# Fitting a nanobody to ribosomal protein L24

The target was ribosomal protein L24 from the fungal group Agaricomycotina, possibly a single domain of it. Its binding site combined strand residues (E25, L27, G35, R36, E37, V75, T77), loop residues (V29, K34, E53, R54) and helical K7 and E8.

Target sequence: MSSPLSKELRSKHTTRSLPIRKDDEVLIVRGKYKGREGKVTQVYRKKWVIHVERVHVEKSNAATVPVGIHPSNVVITNLKLDSDRRAILERKGSKESAKTEKKESGDVEMVE

Starting nanobody: EVQLVESGGGLVQAGGSLRLSCVASGITDPNAAMAWYRQPPGNERDWVATIKYDIRVYADSVKGRFTVSRDNAKNTLYLQMNSLEPEDTATYYCWDFKNYIWGQGTLVTVSS

Folding the sequences together gives this model.
Amino acid sequence: MSSPLSKELRSKHTTRSLPIRKDDEVLIVRGKYKGREGKVTQVYRKKWVIHVERVHVEKSNAATVPVGIHPSNVVITNLKLDSDRRAILERKGSKESAKTEKKESGDVEMVE
Amino acid sequence: EVQLVESGGGLVQAGGSLRLSCVASGITDPNAAMAWYRQPPGNERDWVATIKYDIRVYADSVKGRFTVSRDNAKNTLYLQMNSLEPEDTATYYCWDFKNYIWGQGTLVTVSS
């Protein structure tokens, strides 16, 4: 259950997406709640949704309920790092070539 | 403590432009998202735009006409509003996703 990384994080870690985790910071970029940012408070892999801090809806009965957000509708903007997460990033980011390292954007427009 | 002060509002004819500023005083987090909201007279506060790093997200009603930007060195959030319409009339508020605070608002009136 993965979400795309921000452009900055993609460049920094040489990877496009990661499995989303509690305590990652995300920006909602699609859907009704687009434009909101917050920390991931829950990941529900069985339902394929996450809950984002302070992203709630008030039901018609006035109860406040966390909103289920599909991971494809968010971008990870800050990562919660621990040793396991760093190991995943190192493995994904291990590379022999750094030709496009400083000329990212445009999907390696100078390299085929 | 962090305070947000909006400015740049006023009376403008339809088709005109305005640039709003929101100056943050105190300690801010340049990594946290900031947003513009607006409250039309007699209506609820509506989301307008959010910026985090180089990611900009807009409400459909303003996409293509408004541009959000941020100058971290000046702790200032901007909203460039072009092609203004009477329905853009509202009090515009700055929002800080780190501290969960509002500014006091700046009134924009668009006359036909």
């Amino acid at each position: 259950m993965s979400s795309p990384l921000s452009k900055e994080l993609r460049s920094k870690h040489t990877t496009r997406s990661l499995p989303i985790r509690k305590d990652d910071e995300v920006l909602i970029v699609r859907g009704k709640y687009k434009g909101r940012e917050g920390k991931v408070t829950q990941v529900y892999r069985k339902k394929w949704v996450i809950h984002v801090e302070r992203v709630h809806v008030e039901k018609s009965n006035a109860a406040t309920v966390p909103v289920g957000i599909h991971p494809s509708n968010v971008v990870i903007t800050n990562l919660k790092l621990d040793s396991d997460r760093r190991a995943i990033l190192e493995r994904k980011g291990s590379k022999e070539s750094a030709k496009t390292e400083k000329k990212e954007s445009g999907d390696v427009e100078m390299v085929e | 403590e962090v305070q947000l002060v909006e400015s740049g509002g006023g009376l403008v004819q339809a088709g005109g432009s305005l640039r709003l500023s929101c100056v943050a005083s105190g300690i801010t987090d340049p990594n946290a998202a900031m947003a513009w909201y607006r409250q039309p007279p007699g209506n609820e506060r509506d989301w307008v735009a959010t910026i985090k790093y180089d990611i900009r997200v807009y409400a459909d009603s303003v996409k293509g006409r408004f541009t959000v930007s941020r100058d971290n060195a000046k702790n200032t959030l901007y909203l460039q509003m072009n092609s203004l319409e009477p329905e853009d009339t509202a009090t515009y508020y700055c929002w800080d996703f780190k501290n969960y605070i509002w500014g006091q608002g700046t009134l924009v009136t668009v006359s036909s």

Numbering runs sequentially along each chain, with no antibody scheme. Each mutant was compared with the template, the best design so far. All structures and outcomes here were predicted by computer, not measured in a lab.

## 1. T50H, K52V, I55D

In the binder's CDR2, T50 hydrogen-bonded to the target's G35 backbone, K52 formed salt bridges with E25 and E37 and hydrogen-bonded to T77, and I55 lay against L27. The mutant was predicted to bind far more weakly, with no reliable placement. Removing a positive charge and adding a negative one near glutamates may have contributed.

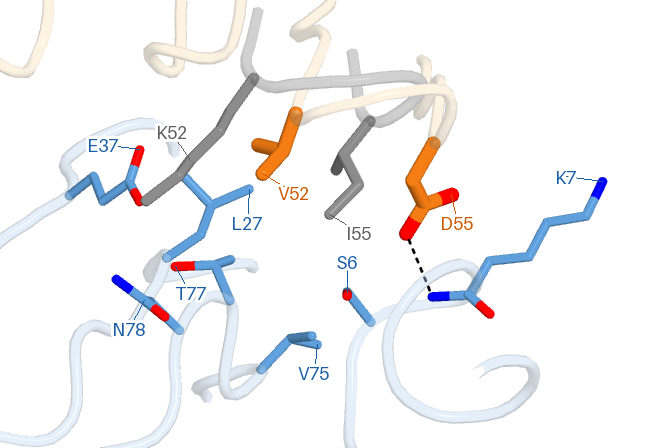
K52V and I55D near target L27, E37 and T77, with old side chains gray, new ones orange and target residues blue. The close-ups each come from a single predicted structure, whose polar contacts are dashed; the text counts only contacts that most of the models share.

## 2. K52R, Y53F

Beside K52 and its salt bridges, the binder's Y53 only grazed target E8, T77 and N78. The pair was computed to be unfavorable. F53 leaned on E8, while R52 paired with E8 instead of E25 and E37, suggesting that keeping the charge need not keep the geometry.

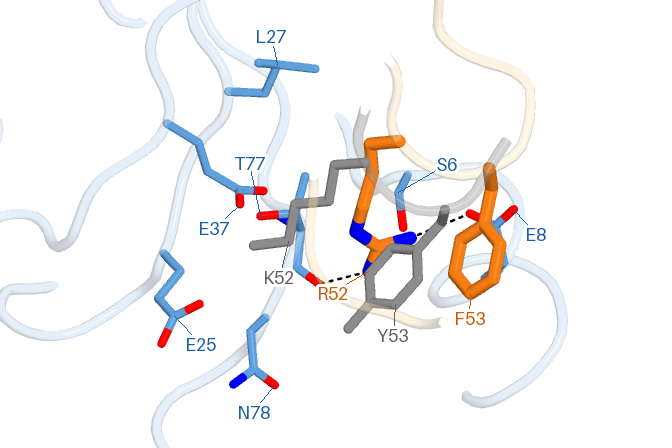
K52R and Y53F beside target E8, E25 and E37.

## 3. A33H, T50H, Y53D

The binder's A33, in CDR1, made a backbone hydrogen bond to target E37, while T50 held G35 and Y53 skimmed E8. This mutant came out far behind in the prediction, without a dependable pose. Histidines may have crowded places that small side chains had filled.

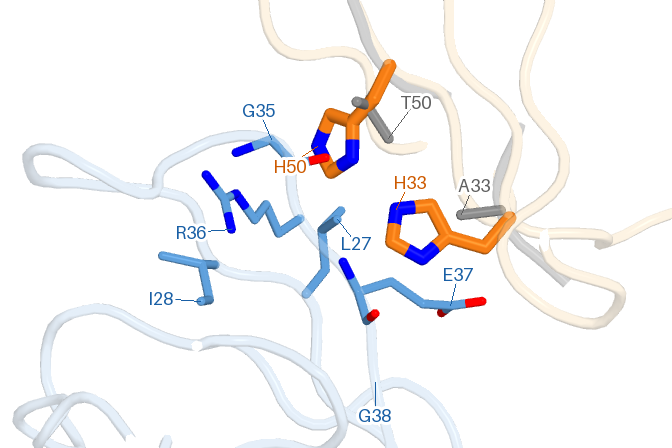
T50H and A33H overlaid on the template's pose, near target G35 and E37.

## 4. A32L, A33S, Y53I

The binder's A32 brushed target E37, A33 bonded to it, and Y53 lightly met E8. The mutations were expected to reduce affinity. S33 hydrogen-bonded to E37 and I53 rested on E8, but L32 found no lasting partner. K52 lost its bonds to E25 and T77, which may explain the setback.

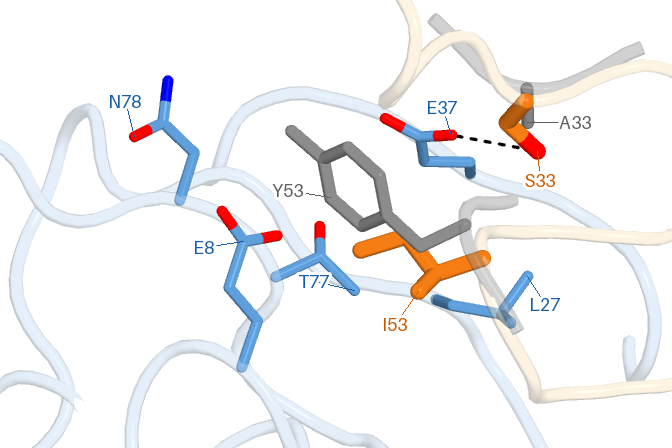
A33S and Y53I near target E8, E37 and T77.

## 5. K52R, I55S, V57T

Alongside the charged K52, the binder's I55 and V57 lay against target L27 and K34, respectively. The combination was predicted to impair binding severely, and no trustworthy pose emerged. Serine and threonine plausibly offered too little nonpolar surface, though R52 could share the blame.

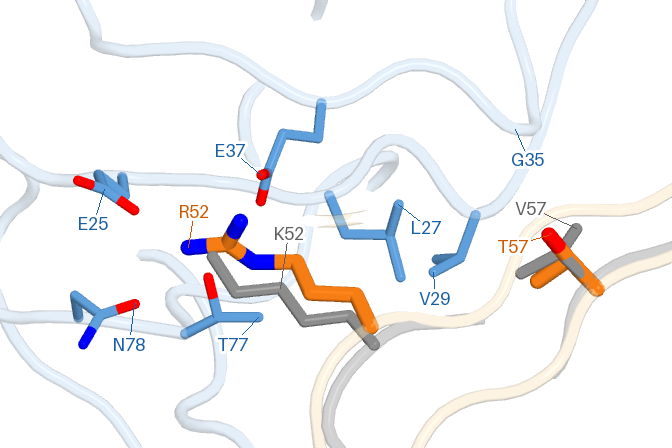
K52R and V57T overlaid on the template's pose, near target L27, V29 and E37.

## 6. N31L, Y53I

The binder's N31 had no lasting target contact, and Y53 only faint ones around E8. Predicted binding was essentially unchanged. L31 stayed uninvolved and I53 remained marginal. The binder's D54 gained contact with target K7, perhaps offsetting the lost hydrogen bonds from A33 to E37 and K52 to T77.

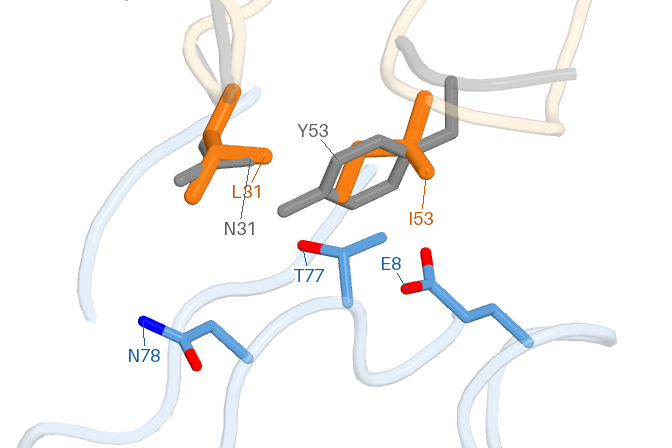
Y53I and N31L, with target E8, T77 and N78.

## 7. K52H, F97V, Y100D

K52 bridged the target's E25 and E37, while in CDR3, F97 covered target R36 and E37 and Y100 met target R54. These changes were computed to be strongly unfavorable, leaving the pose uncertain. Giving up both aromatic rings and the lysine may have loosened two loops at once.

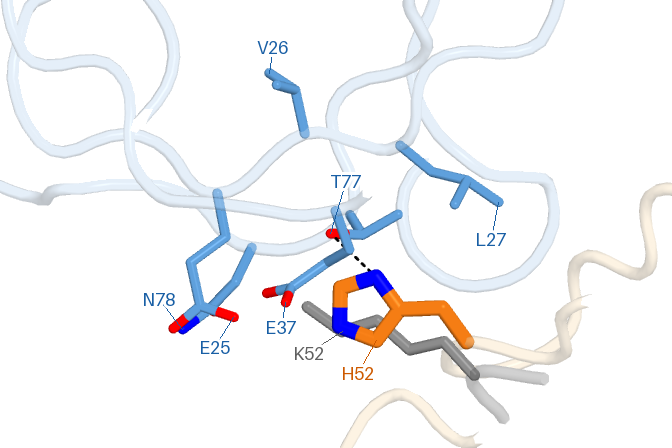
K52H near target E25, E37 and T77.

## 8. K52Y, Y53N, F97H

The binder's K52 and F97 both contacted target E37, while Y53 hovered by E8. Affinity was expected to fall sharply, and the nanobody could not be placed reliably. Tyrosine may have been too bulky at position 52, but no mutation was tested alone.

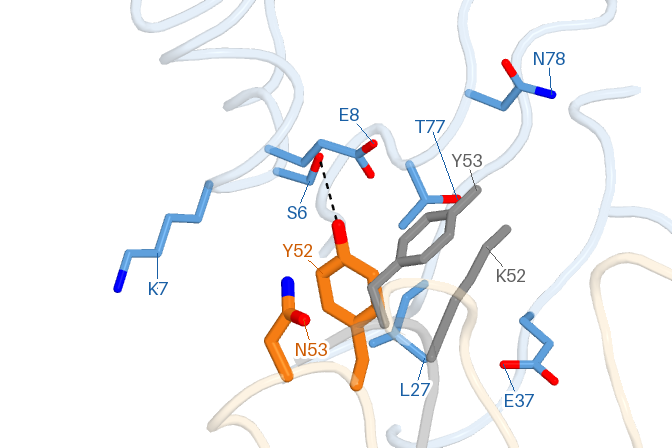
K52Y and Y53N near target E8, E37 and T77.

## 9. Y53F, F97L

The binder's Y53 skimmed target E8 and T77, and F97 spanned R36 and E37. The mutant came out about level in the prediction. F53 settled against E8 and T77, and I55 reached V75. L97 kept only E37, A33 lost its backbone bond, and K52 no longer nestled against E37, so gains and losses apparently balanced.

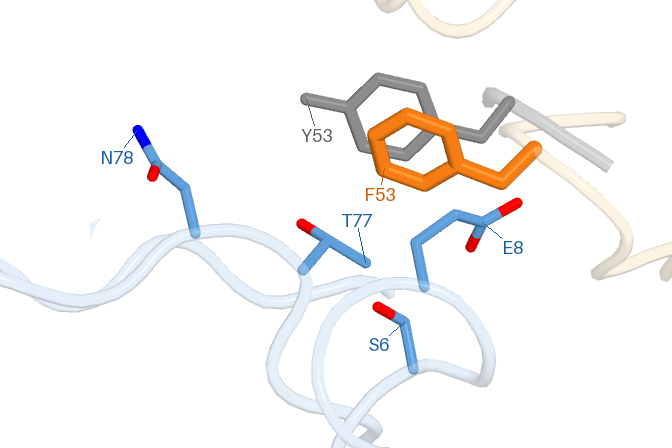
Y53F beside target E8, T77 and N78.

## 10. T50H, K52S, Y100R

The binder's T50 bonded to target G35, K52 to E25 and E37, and Y100 leaned on target R54. Much weaker binding was predicted, with no convincing pose. Histidine may again have crowded G35, and the new arginine could have repelled R54.

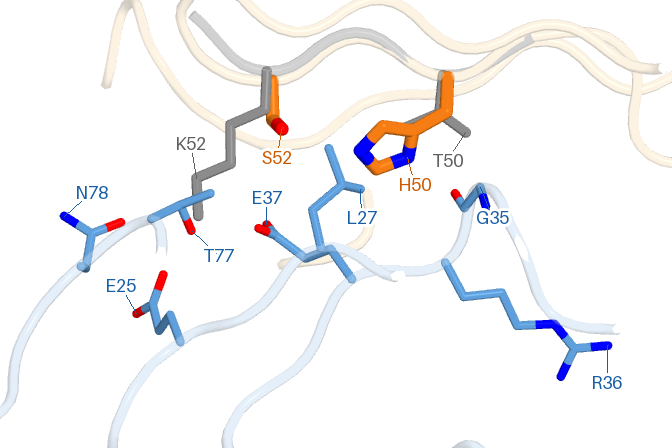
K52S and T50H overlaid on the template's pose, near target G35 and E37.

## 11. A33H, T50Y, K52F

The binder's A33, T50 and K52 all bonded to the target stretch from G35 to E37. The mutant fell far behind in the prediction and lacked a reliable placement. The added rings probably left too little room for such a close approach.

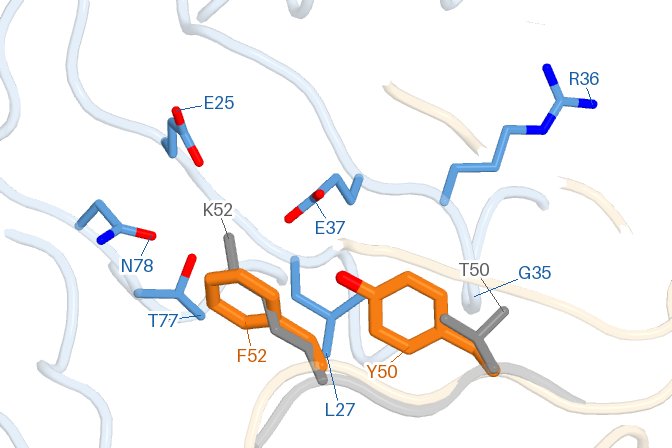
K52F and T50Y overlaid on the template's pose, near target G35 and E37.

## 12. K52N, D54S

K52 held its salt bridges to target E25 and E37, while the binder's D54 just reached K7. This pair was predicted to improve binding, and it became the template. N52 hydrogen-bonded to E37 and touched T77, S54 bonded to E8 through both backbone and side chain, and I55 gained V75.

The salt bridges were thus dispensable in this combination. Removing the aspartate's negative charge may have let CDR2 approach E8, although neither mutation can be credited alone.

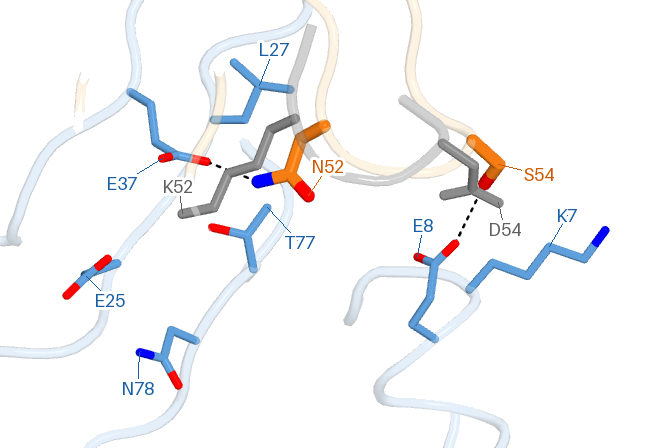
K52N and D54S near target E8, E37 and T77.

## 13. Y53L, F97I, Y100M

In the new template, Y53 rested on target E8, F97 covered R36 and E37, and Y100 lay on target R54 while hydrogen-bonding to target E53. The mutations were computed to be unfavorable. L53, I97 and M100 kept E8, E37 and R54, respectively, but the R36 contact and E53 bond disappeared. Since F97L had shed R36 in a neutral mutant, that loss alone probably was not the cause.

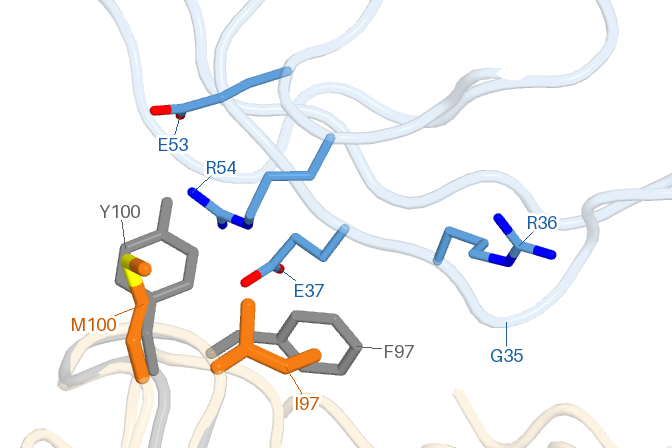
F97I and Y100M near target R36, E37, E53 and R54.

## 14. A32S, N52R

The binder's A32 grazed target E37, and N52 hydrogen-bonded to it. The mutant was predicted to bind more weakly. R52 restored salt bridges to E25 and E37 and bonded to T77, and Y58 gained a backbone bond to target K34. However, S32 had no stable partner and A33 lost its backbone bond. The contacts do not readily explain this result.

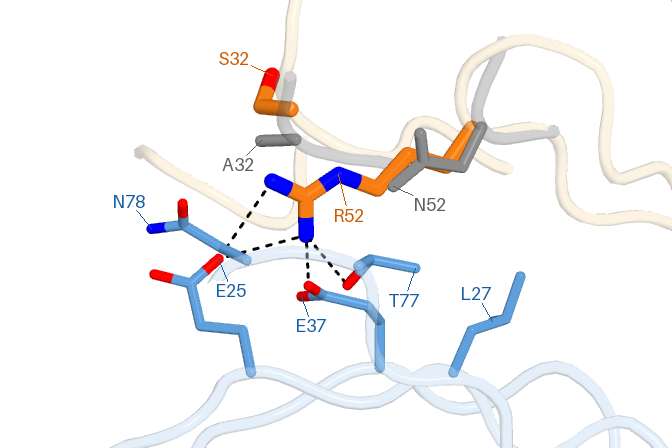
N52R and A32S near target E25, E37 and T77.

## 15. N52P, S54D, Y100K

The binder's N52, S54 and Y100 hydrogen-bonded to target E37, E8 and E53, respectively. A large loss of affinity was expected, and the pose was unresolved. Proline cannot donate a hydrogen bond, while aspartate near E8 and lysine near target R54 may have met repulsion.

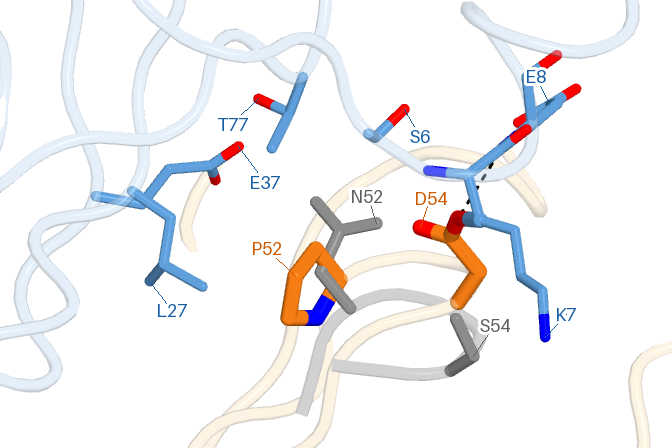
S54D and N52P near target E8, E37 and T77.

## 16. Y53G, I55L, K98R

The binder's Y53 lay against target E8, I55 touched L27 and V75, and K98 in CDR3 had no lasting contact. The mutations were expected to enhance affinity and were kept. G53 only brushed E8, and R98 only brushed E25. L55 added target V29, V57 gained L27 and V29, and T50 gained L27.

Flexible glycine and leucine's different branching may have let CDR2 settle onto this hydrophobic patch, though their contributions were not separated.

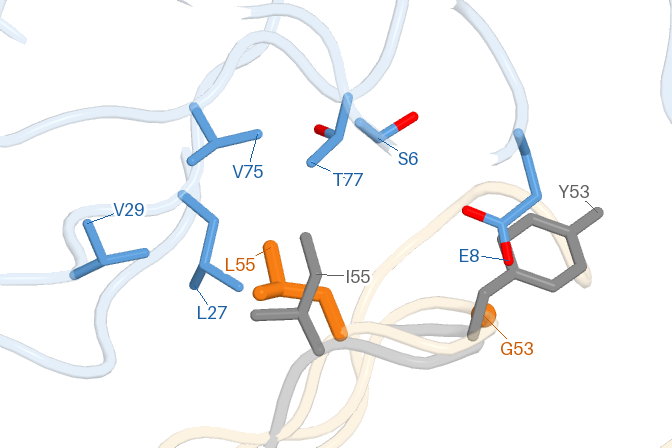
I55L and Y53G near target E8, L27, V29 and V75.

## What this target wants

The best design carried K52N, Y53G, D54S, I55L and K98R. It came out far ahead of the start in the prediction, with moderate confidence in its interface.

Final nanobody: EVQLVESGGGLVQAGGSLRLSCVASGITDPNAAMAWYRQPPGNERDWVATINGSLRVYADSVKGRFTVSRDNAKNTLYLQMNSLEPEDTATYYCWDFRNYIWGQGTLVTVSS

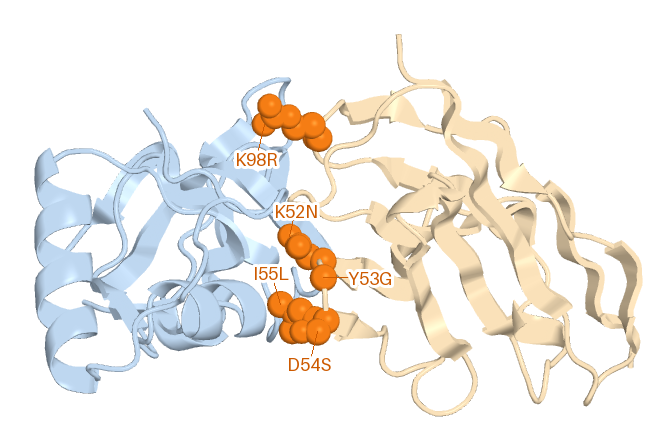
The final complex, target pale blue and binder pale orange, with side chains changed from the start as orange spheres.

The predictions favored an interface centered on CDR2. Nonpolar L55 and V57 covered target L27 and V29, with L55 also reaching V75. Compact, uncharged N52 and S54 hydrogen-bonded to target E37 and E8, and binder position 53 needed no side chain in this setting.

They also favored retaining small A33 and T50 against target E37 and G35. The binder's W47, Y58 and D60 held target K34 by packing, a backbone bond and a salt bridge, respectively. Aromatic F97 and Y100 lay against the target's arginines, although leucine was tolerated at 97 in one mutant.

The predictions disfavored rings at binder positions 33, 50 and 52, arginine at 52, polar residues at 55 and 57, and charges at 100. Each was tested only alongside other mutations, so these warnings remain inferences.